# Shaping a helical minibinder for a bacterial DUF3768 protein

The target was a bacterial protein containing a DUF3768 domain: MNAVSTNEATGLPVSPPVSVSPGPLRIRQLNDALRTSLGGGRWMLTAGFRALPPRQQVALLQAVRAFDAFDAGNDPWGEHDFGAVEAGGVRVFWKIDCHDPELRSLSADPADPARTVRVLTVMLAEEY

The starting design was a minibinder of 85 residues: MSLAEKYRRRQRRLIRRARGMSREKRKRAVKNAFLIFFYSREGEPVRDVMERRFGLSLSELLDLLVDDPEEFFRKFREAVEEARR

Modelled complex:
Amino acid sequence: MNAVSTNEATGLPVSPPVSVSPGPLRIRQLNDALRTSLGGGRWMLTAGFRALPPRQQVALLQAVRAFDAFDAGNDPWGEHDFGAVEAGGVRVFWKIDCHDPELRSLSADPADPARTVRVLTVMLAEEY
Amino acid sequence: MSLAEKYRRRQRRLIRRARGMSREKRKRAVKNAFLIFFYSREGEPVRDVMERRFGLSLSELLDLLVDDPEEFFRKFREAVEEARR
Repeated sequence: MNAVSTNEATGLPVSPPVSVSPGPLRIRQLNDALRTSLGGGRWMLTAGFRALPPRQQVALLQAVRAFDAFDAGNDPWGEHDFGAVEAGGVRVFWKIDCHDPELRSLSADPADPARTVRVLTVMLAEEY
Repeated sequence: MSLAEKYRRRQRRLIRRARGMSREKRKRAVKNAFLIFFYSREGEPVRDVMERRFGLSLSELLDLLVDDPEEFFRKFREAVEEARR
């Protein structure tokens, strides 16, 4: 711990890649901000989710905010746009969809919040 | 309608809605829908059968779905029937 073994991370000059595309990393950042309630979009709760007891709804929403179990199987594009959480024996999905500003189609550029309506939906797994 | 038929129609609908998208975006949209299904209560047993019976990982199943949909749905129908037993 005190061996400053994290010094490898702090001892190296950290330069962002010069030609880093903003696409996938930016999309992840925007998705994470919405999921953790930092803003940048809308939350939608399905009728089935809203029918759950209020304490269970709170527990499940807290689990969505805290979700970090992304891996190559469930998040193959690294955008952090889907997950499953469980509380009290109830499984829900949360999913972020990026729409154009008029909600007619997918956003042409999900990395651009001015051209994107980002919606996080929480639904019962059986509703899908 | 059977679960397999439901998801074959969903795959076709997704492709129709994705006209005007790049080929890569269309494939991704189809993969995402089935990824979510395989995490559902209905889909989890189907995925377990497909992985066990055909020796394919989730990633390989999703690749098969977009690379050879007819073979994917042949396996998918078999797995749906087995999961019902």

The site on the target combined an aromatic patch (strand residues F82 and F93, with Y128), a loop carrying N74, W77, E79 and D81, and charged strand residues including R91, K95 and D97. The binder met it mainly through helix 2.

All structures and binding changes here were computed predictions, with nothing measured at the bench. Each mutant was made from the best design so far, called the working design, and compared with it.

## Helix 2 and the target's W77

The K31W+I36D mutant, set against the starting design, was a weaker predicted binder. Binder K31 had rested on target W77, while I36 sat among target F82, F93, K95 and Y128. The mutant could not be placed reliably. Burying a carboxylate among aromatic rings was a likely cost, though the two mutations were not separated.

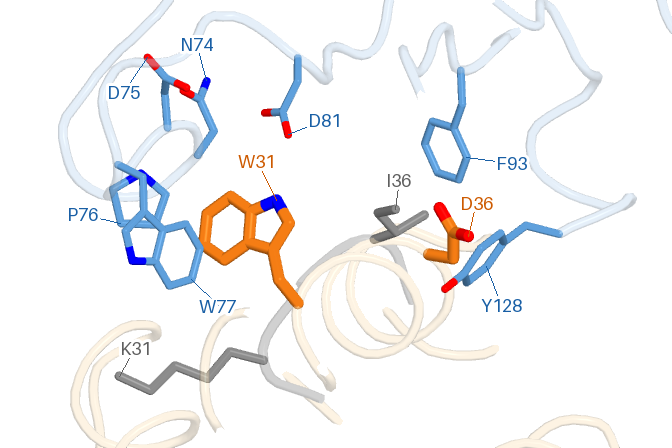
K31W+I36D laid onto the earlier pose near target W77, F93 and Y128, with old side chains in gray, new ones in orange and target residues in blue. Dashes in these pictures mark polar contacts in a single prediction; the discussion ignores those that don't recur across predictions.

K31R alone looked like a worse binder than the working design in the prediction. It kept the positive charge beside target W77, yet no dependable pose emerged. Lysine's slimmer tip may have fitted better than a broad guanidinium group, but the contacts did not settle this.

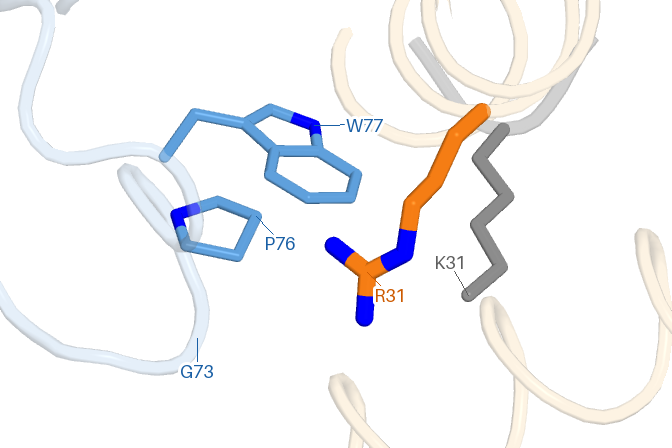
K31R beside target G73, P76 and W77.

## The charged contacts at binder positions 28, 41 and 44

With R28L+R41L in place, the target was predicted to be engaged less well. Binder R28 had lain against target W77 and formed a salt bridge with E79, while R41, in helix 3, hydrogen-bonded to the backbone of target G89. Leucine side chains could supply neither polar contact, which may explain why the complex became uncertain.

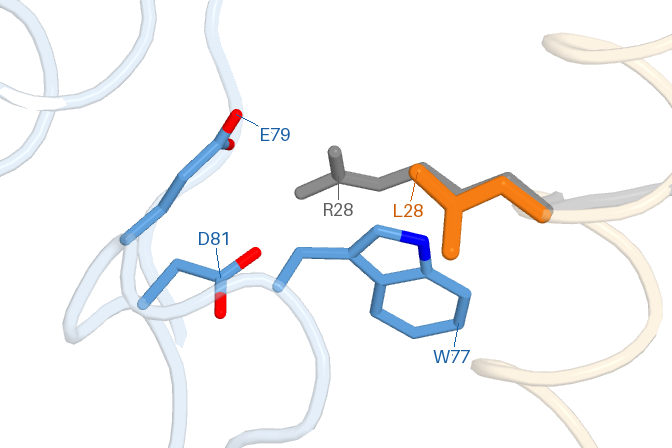
R28L laid onto the earlier pose, with target W77, E79 and D81.

After R28V+E44Y, the binder showed a loss in predicted affinity and had no clear placement. Both mutations removed a charged partner, R28 for target E79 and E44 for target R91, so either could have been responsible.

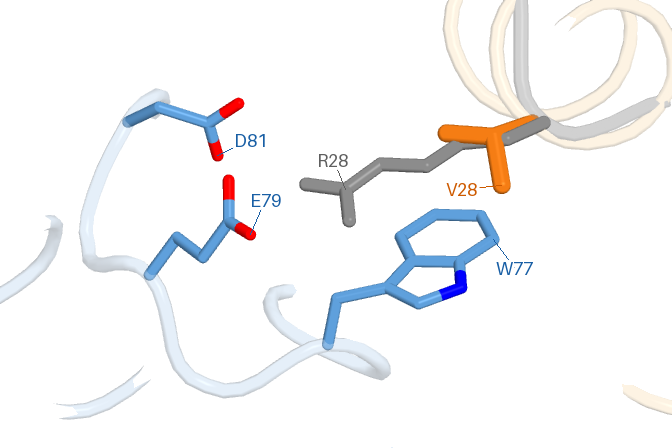
R28V overlaid on the earlier pose near target W77, E79 and D81.

As for E44R, predicted binding stayed about where it was. The salt bridge from helix 3 to target R91 disappeared, and the arginine found no lasting partner. That bridge therefore seemed dispensable, but with nothing gained the working design kept E44.

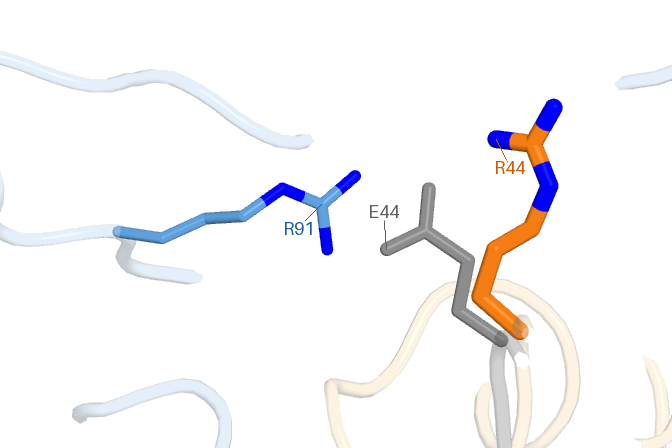
E44R and target R91.

When Y7E+R28L was applied, predicted binding went down. Binder Y7, in helix 1, had only grazed target Y128, whereas R28 had engaged both W77 and E79. Losing the arginine was the more obvious suspect, although there was no trustworthy pose to confirm it.

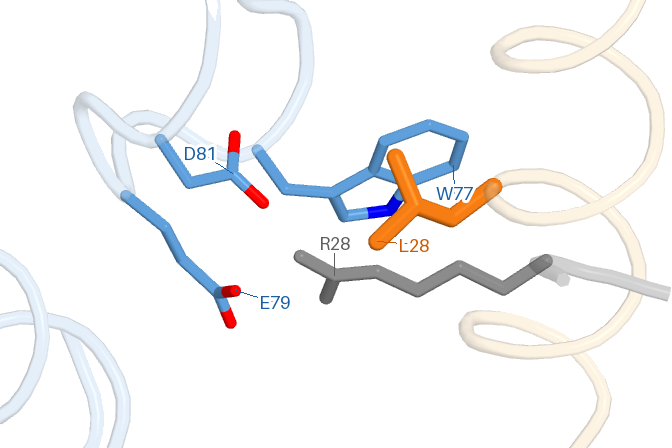
R28L next to target W77, E79 and D81.

The R28K mutant was a roughly equivalent binder in the prediction and was not kept. The pose shifted, but lysine still lay against target W77 and paired with E79. A long side chain with a positive tip apparently served the same purpose as arginine.

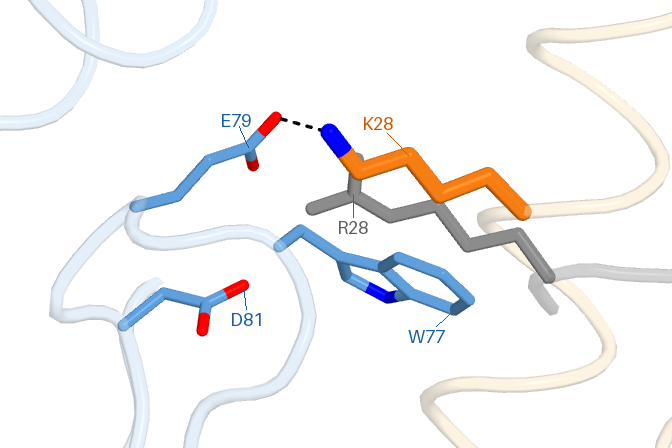
R28K with target W77, E79 and D81.

R28L+L35V looked like a worse binder when modelled, with no convincing pose. Besides removing the charge facing target E79, it replaced the leucine against target N74 with valine, which is shorter and less suited to a helix. R28L had failed with each partner mutation, suggesting without proving that it was the problem.

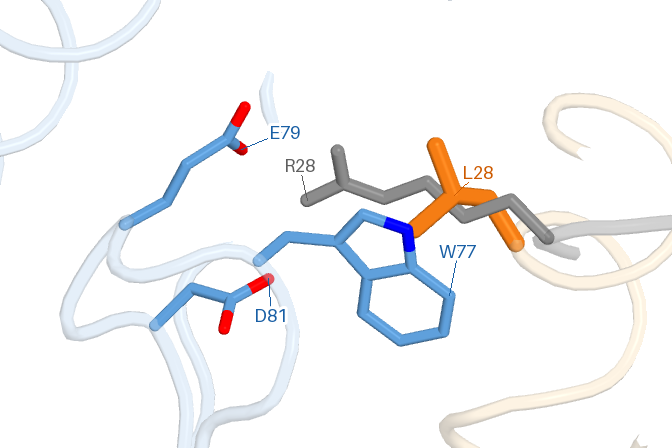
R28L superimposed on the earlier pose beside target W77, E79 and D81.

With M21L+R28N in place, the target was predicted to be engaged about as well as before, and the working design stood. Binder L21, in a loop, only brushed target L106 where methionine had packed, and N28 scarcely reached W77 and E79. As the pose shifted, binder R10 lost its hydrogen bond to target Y128, N32 left W77 and S40 left F93. In return, binder K27 met target W77 and K31 paired with D81, so neighboring lysines may have covered for R28.

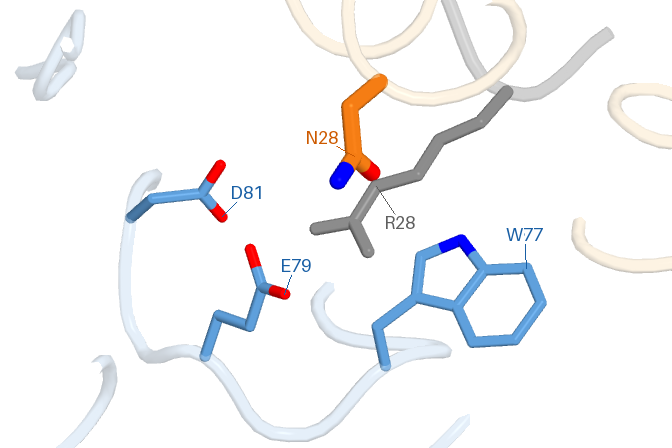
R28N near target W77, E79 and D81.

## The middle and end of helix 2

After N32R, the binder showed a large gain in predicted affinity, and this became the working design. Asparagine had simply leaned on target W77. In a shifted pose, arginine formed salt bridges with target D81 and D97 and hydrogen bonds to the backbones of D81 and I96. Its reach and charge probably suited this oxygen-rich spot far better than a short, neutral amide did. Binder R17 and Y39 also gained hydrogen bonds to the target backbone, at L106 and N74 respectively.

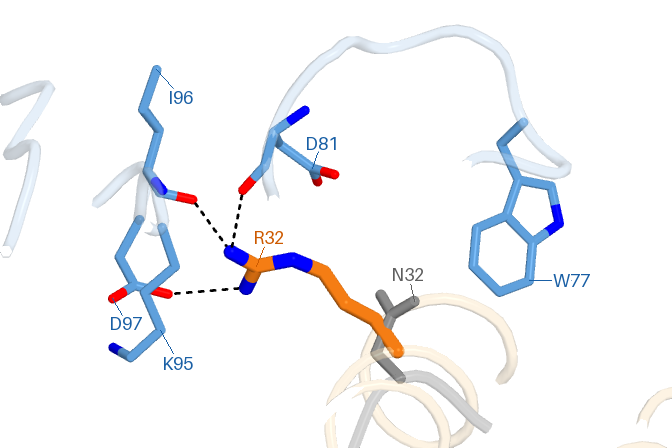
N32R among target W77, D81, K95, I96 and D97.

For L35N+Y39L, predicted binding went up, and both mutations were carried forward. Binder position 35 traded packing against target N74 and P76 for a hydrogen bond to the G73 backbone, plausibly a good use of an amide beside a loop. L39 still touched target N74 but gave up tyrosine's hydrogen bond there and its contacts with F82 and R91. Binder E44 also lost its salt bridge, so the contacts alone did not explain the gain.

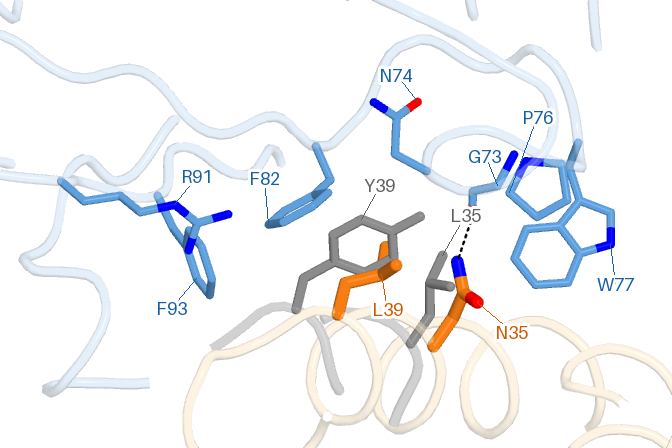
L35N+Y39L with target G73, N74, P76, F82 and R91.

## Around target L106 and Y128

When M21R+A29Y was applied, predicted binding fell sharply. Binder R21 kept the contact with target L106, reached P110 and hydrogen-bonded to the S107 backbone, while Y29 pressed on L106, which alanine had only skimmed. These added contacts did not account for the fall. One possible cost was that binder R32 now sat close to the positive charge of target K95.

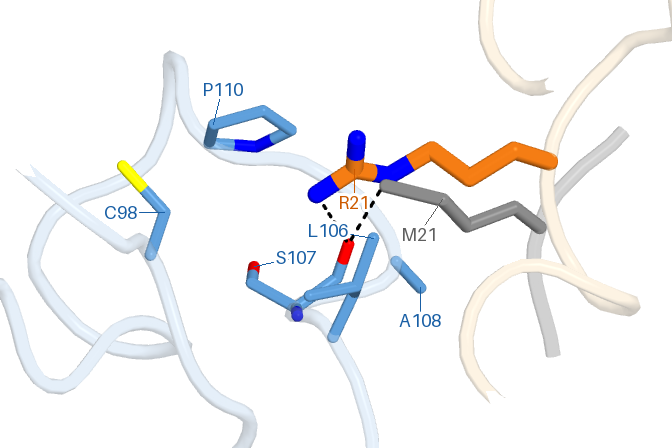
M21R beside target L106, S107 and P110.

The M21S+F37V mutant, set against the working design, was a far weaker predicted binder that could not be placed with confidence. Binder M21 had rested on target L106, and F37 had lightly touched Y128. Shrinking both hydrophobic side chains may have weakened the interface or the binder's own packing.

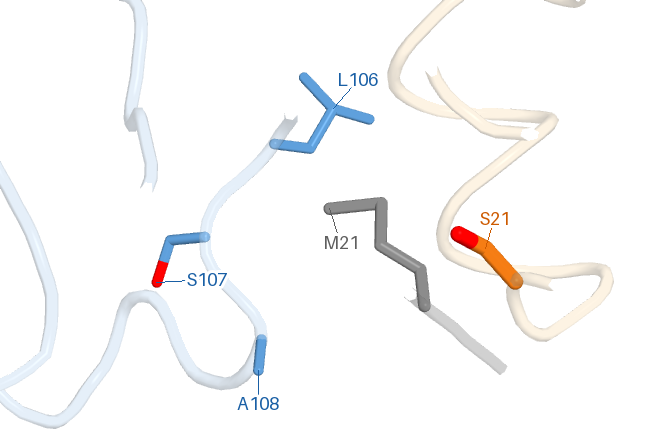
M21S near target L106, S107 and A108.

A33G+L62Y looked like a better binder in the prediction and became the working design. Binder position 33 lost its backbone hydrogen bond to target Y128, retaining only a light touch, while Y62 in helix 4 grazed W77 where leucine had made no steady contact. The accompanying shift in pose may have mattered more. Binder L3 settled against target A125 and E126, and E24 hydrogen-bonded to W77. Meanwhile, binder R17 and M21 let go of target L106, and R32 stopped packing against D81 but kept the salt bridge. Neither mutation could be credited alone.

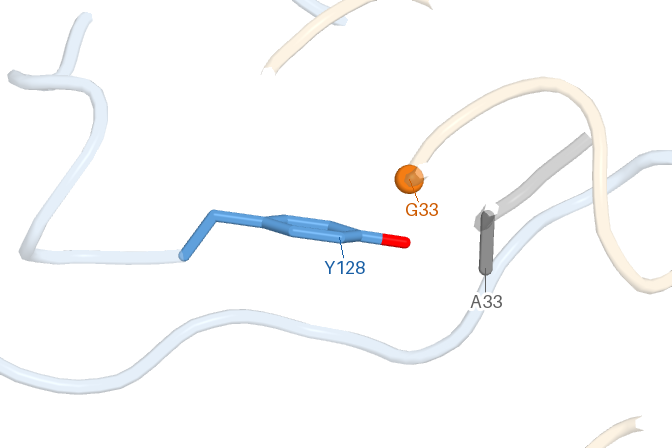
A33G and target Y128.

## Helix 2 along the target loop and aromatic patch

With K25Q+L39Y in place, the target was predicted to be engaged less well. Binder position 25 made no lasting target contact in either form. L39 by now lay against target F82 and F93, whereas tyrosine touched N74 and F93, with the backbone hydrogen bond to R91 preserved. Leucine may have fitted the patch better, though an indirect effect of K25Q remained possible.

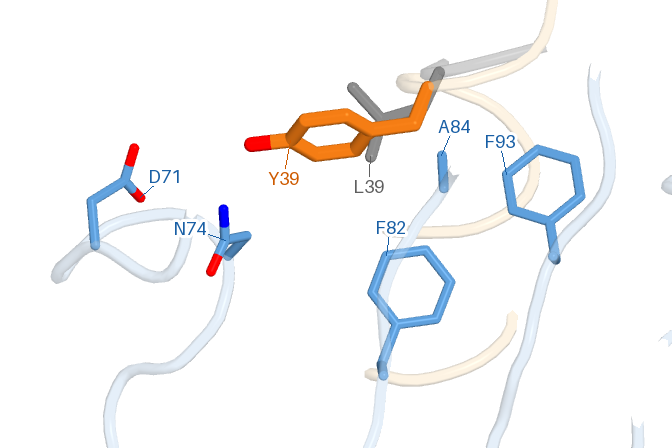
L39Y with target N74, F82 and F93.

After K27M+R28S, the binder showed a large loss in predicted affinity, and its pose became uncertain. Both original side chains had lain against target W77, with R28 also pairing with E79. Removing both charges, and most of the length at position 28, probably left that acidic loop poorly held.

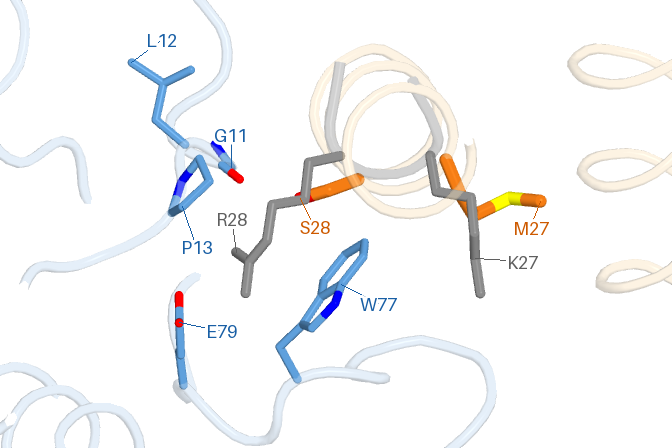
K27M+R28S laid onto the earlier pose near target W77 and E79.

For I36L+E44K, predicted binding dropped steeply, leaving no reliable pose. Binder I36 had nestled among target F82, F93, A125 and Y128, and E44 had regained its bridge to R91. The earlier tolerance of E44R pointed toward side-chain shape at position 36 as the cause, although that comparison came from a different background.

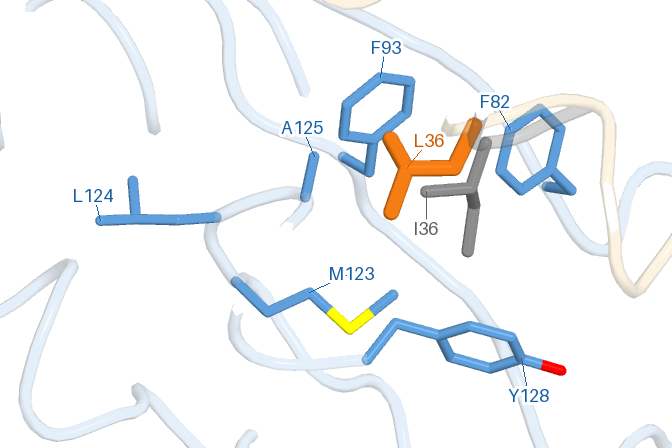
I36L overlaid on the earlier pose among target F82, F93, A125 and Y128.

When R28S+G33H was applied, predicted binding went far down, again without a credible complex. Serine lacked the reach and charge that R28 had offered target W77 and E79, and histidine may have crowded target Y128, which glycine had just touched. Either could have done the damage.

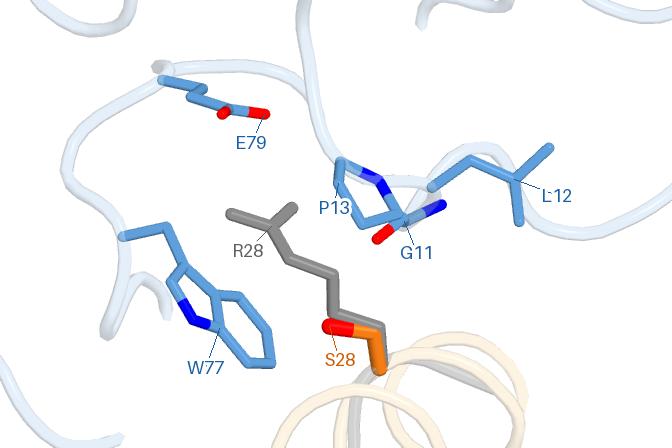
R28S superimposed on the earlier pose beside target W77 and E79.

The I36R mutant, compared with the working design, was a much weaker predicted binder with no well-defined placement. Here position 36 was changed alone. A long, charged side chain most likely could not be accommodated where isoleucine had fitted among target F82, F93, A125 and Y128.

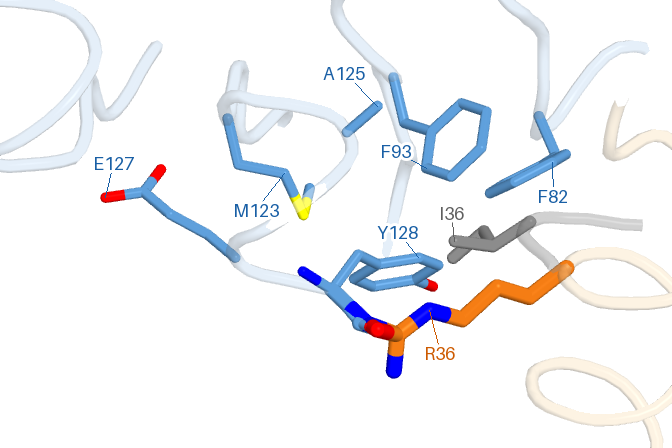
I36R among target F82, F93, A125 and Y128.

## The whole interface

The best design carried N32R+A33G+L35N+Y39L+L62Y and was predicted to bind far better than the start: MSLAEKYRRRQRRLIRRARGMSREKRKRAVKRGFNIFFLSREGEPVRDVMERRFGLSLSELYDLLVDDPEEFFRKFREAVEEARR

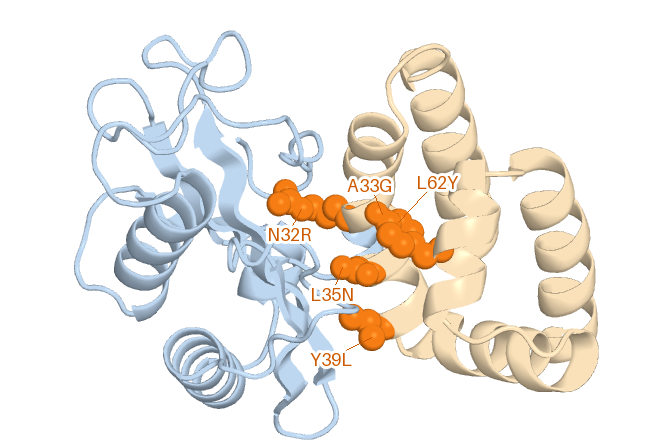
The final complex, with the target in pale blue, the binder in pale orange and side chains that differ from the start as orange spheres.

The predictions favored a helix that offered positive charge to the target's acidic residues and aliphatic side chains to its aromatic patch. The clearest single gain came from arginine at binder position 32, reaching target D81 and D97. Long, basic side chains at binder positions 27, 28 and 31 lay around target W77, with position 28 also pairing with E79. In the starting design, lysine or arginine served at 28, while 31 preferred lysine.

Against target F82 and F93, the favored binder residues were isoleucine at 36 and leucine at 39, beside an asparagine at 35 that bonded to the target loop's backbone. Glycine at 33 and tyrosine at 62 also helped, but like the changes at 35 and 39, they were gained only as a pair. The salt bridge from binder E44 appeared optional.

The predictions argued against charge at position 36 and, less directly, against leucine there or leucine, valine or serine at 28. They also gave no reward for adding bulk toward target L106, even when it brought new contacts.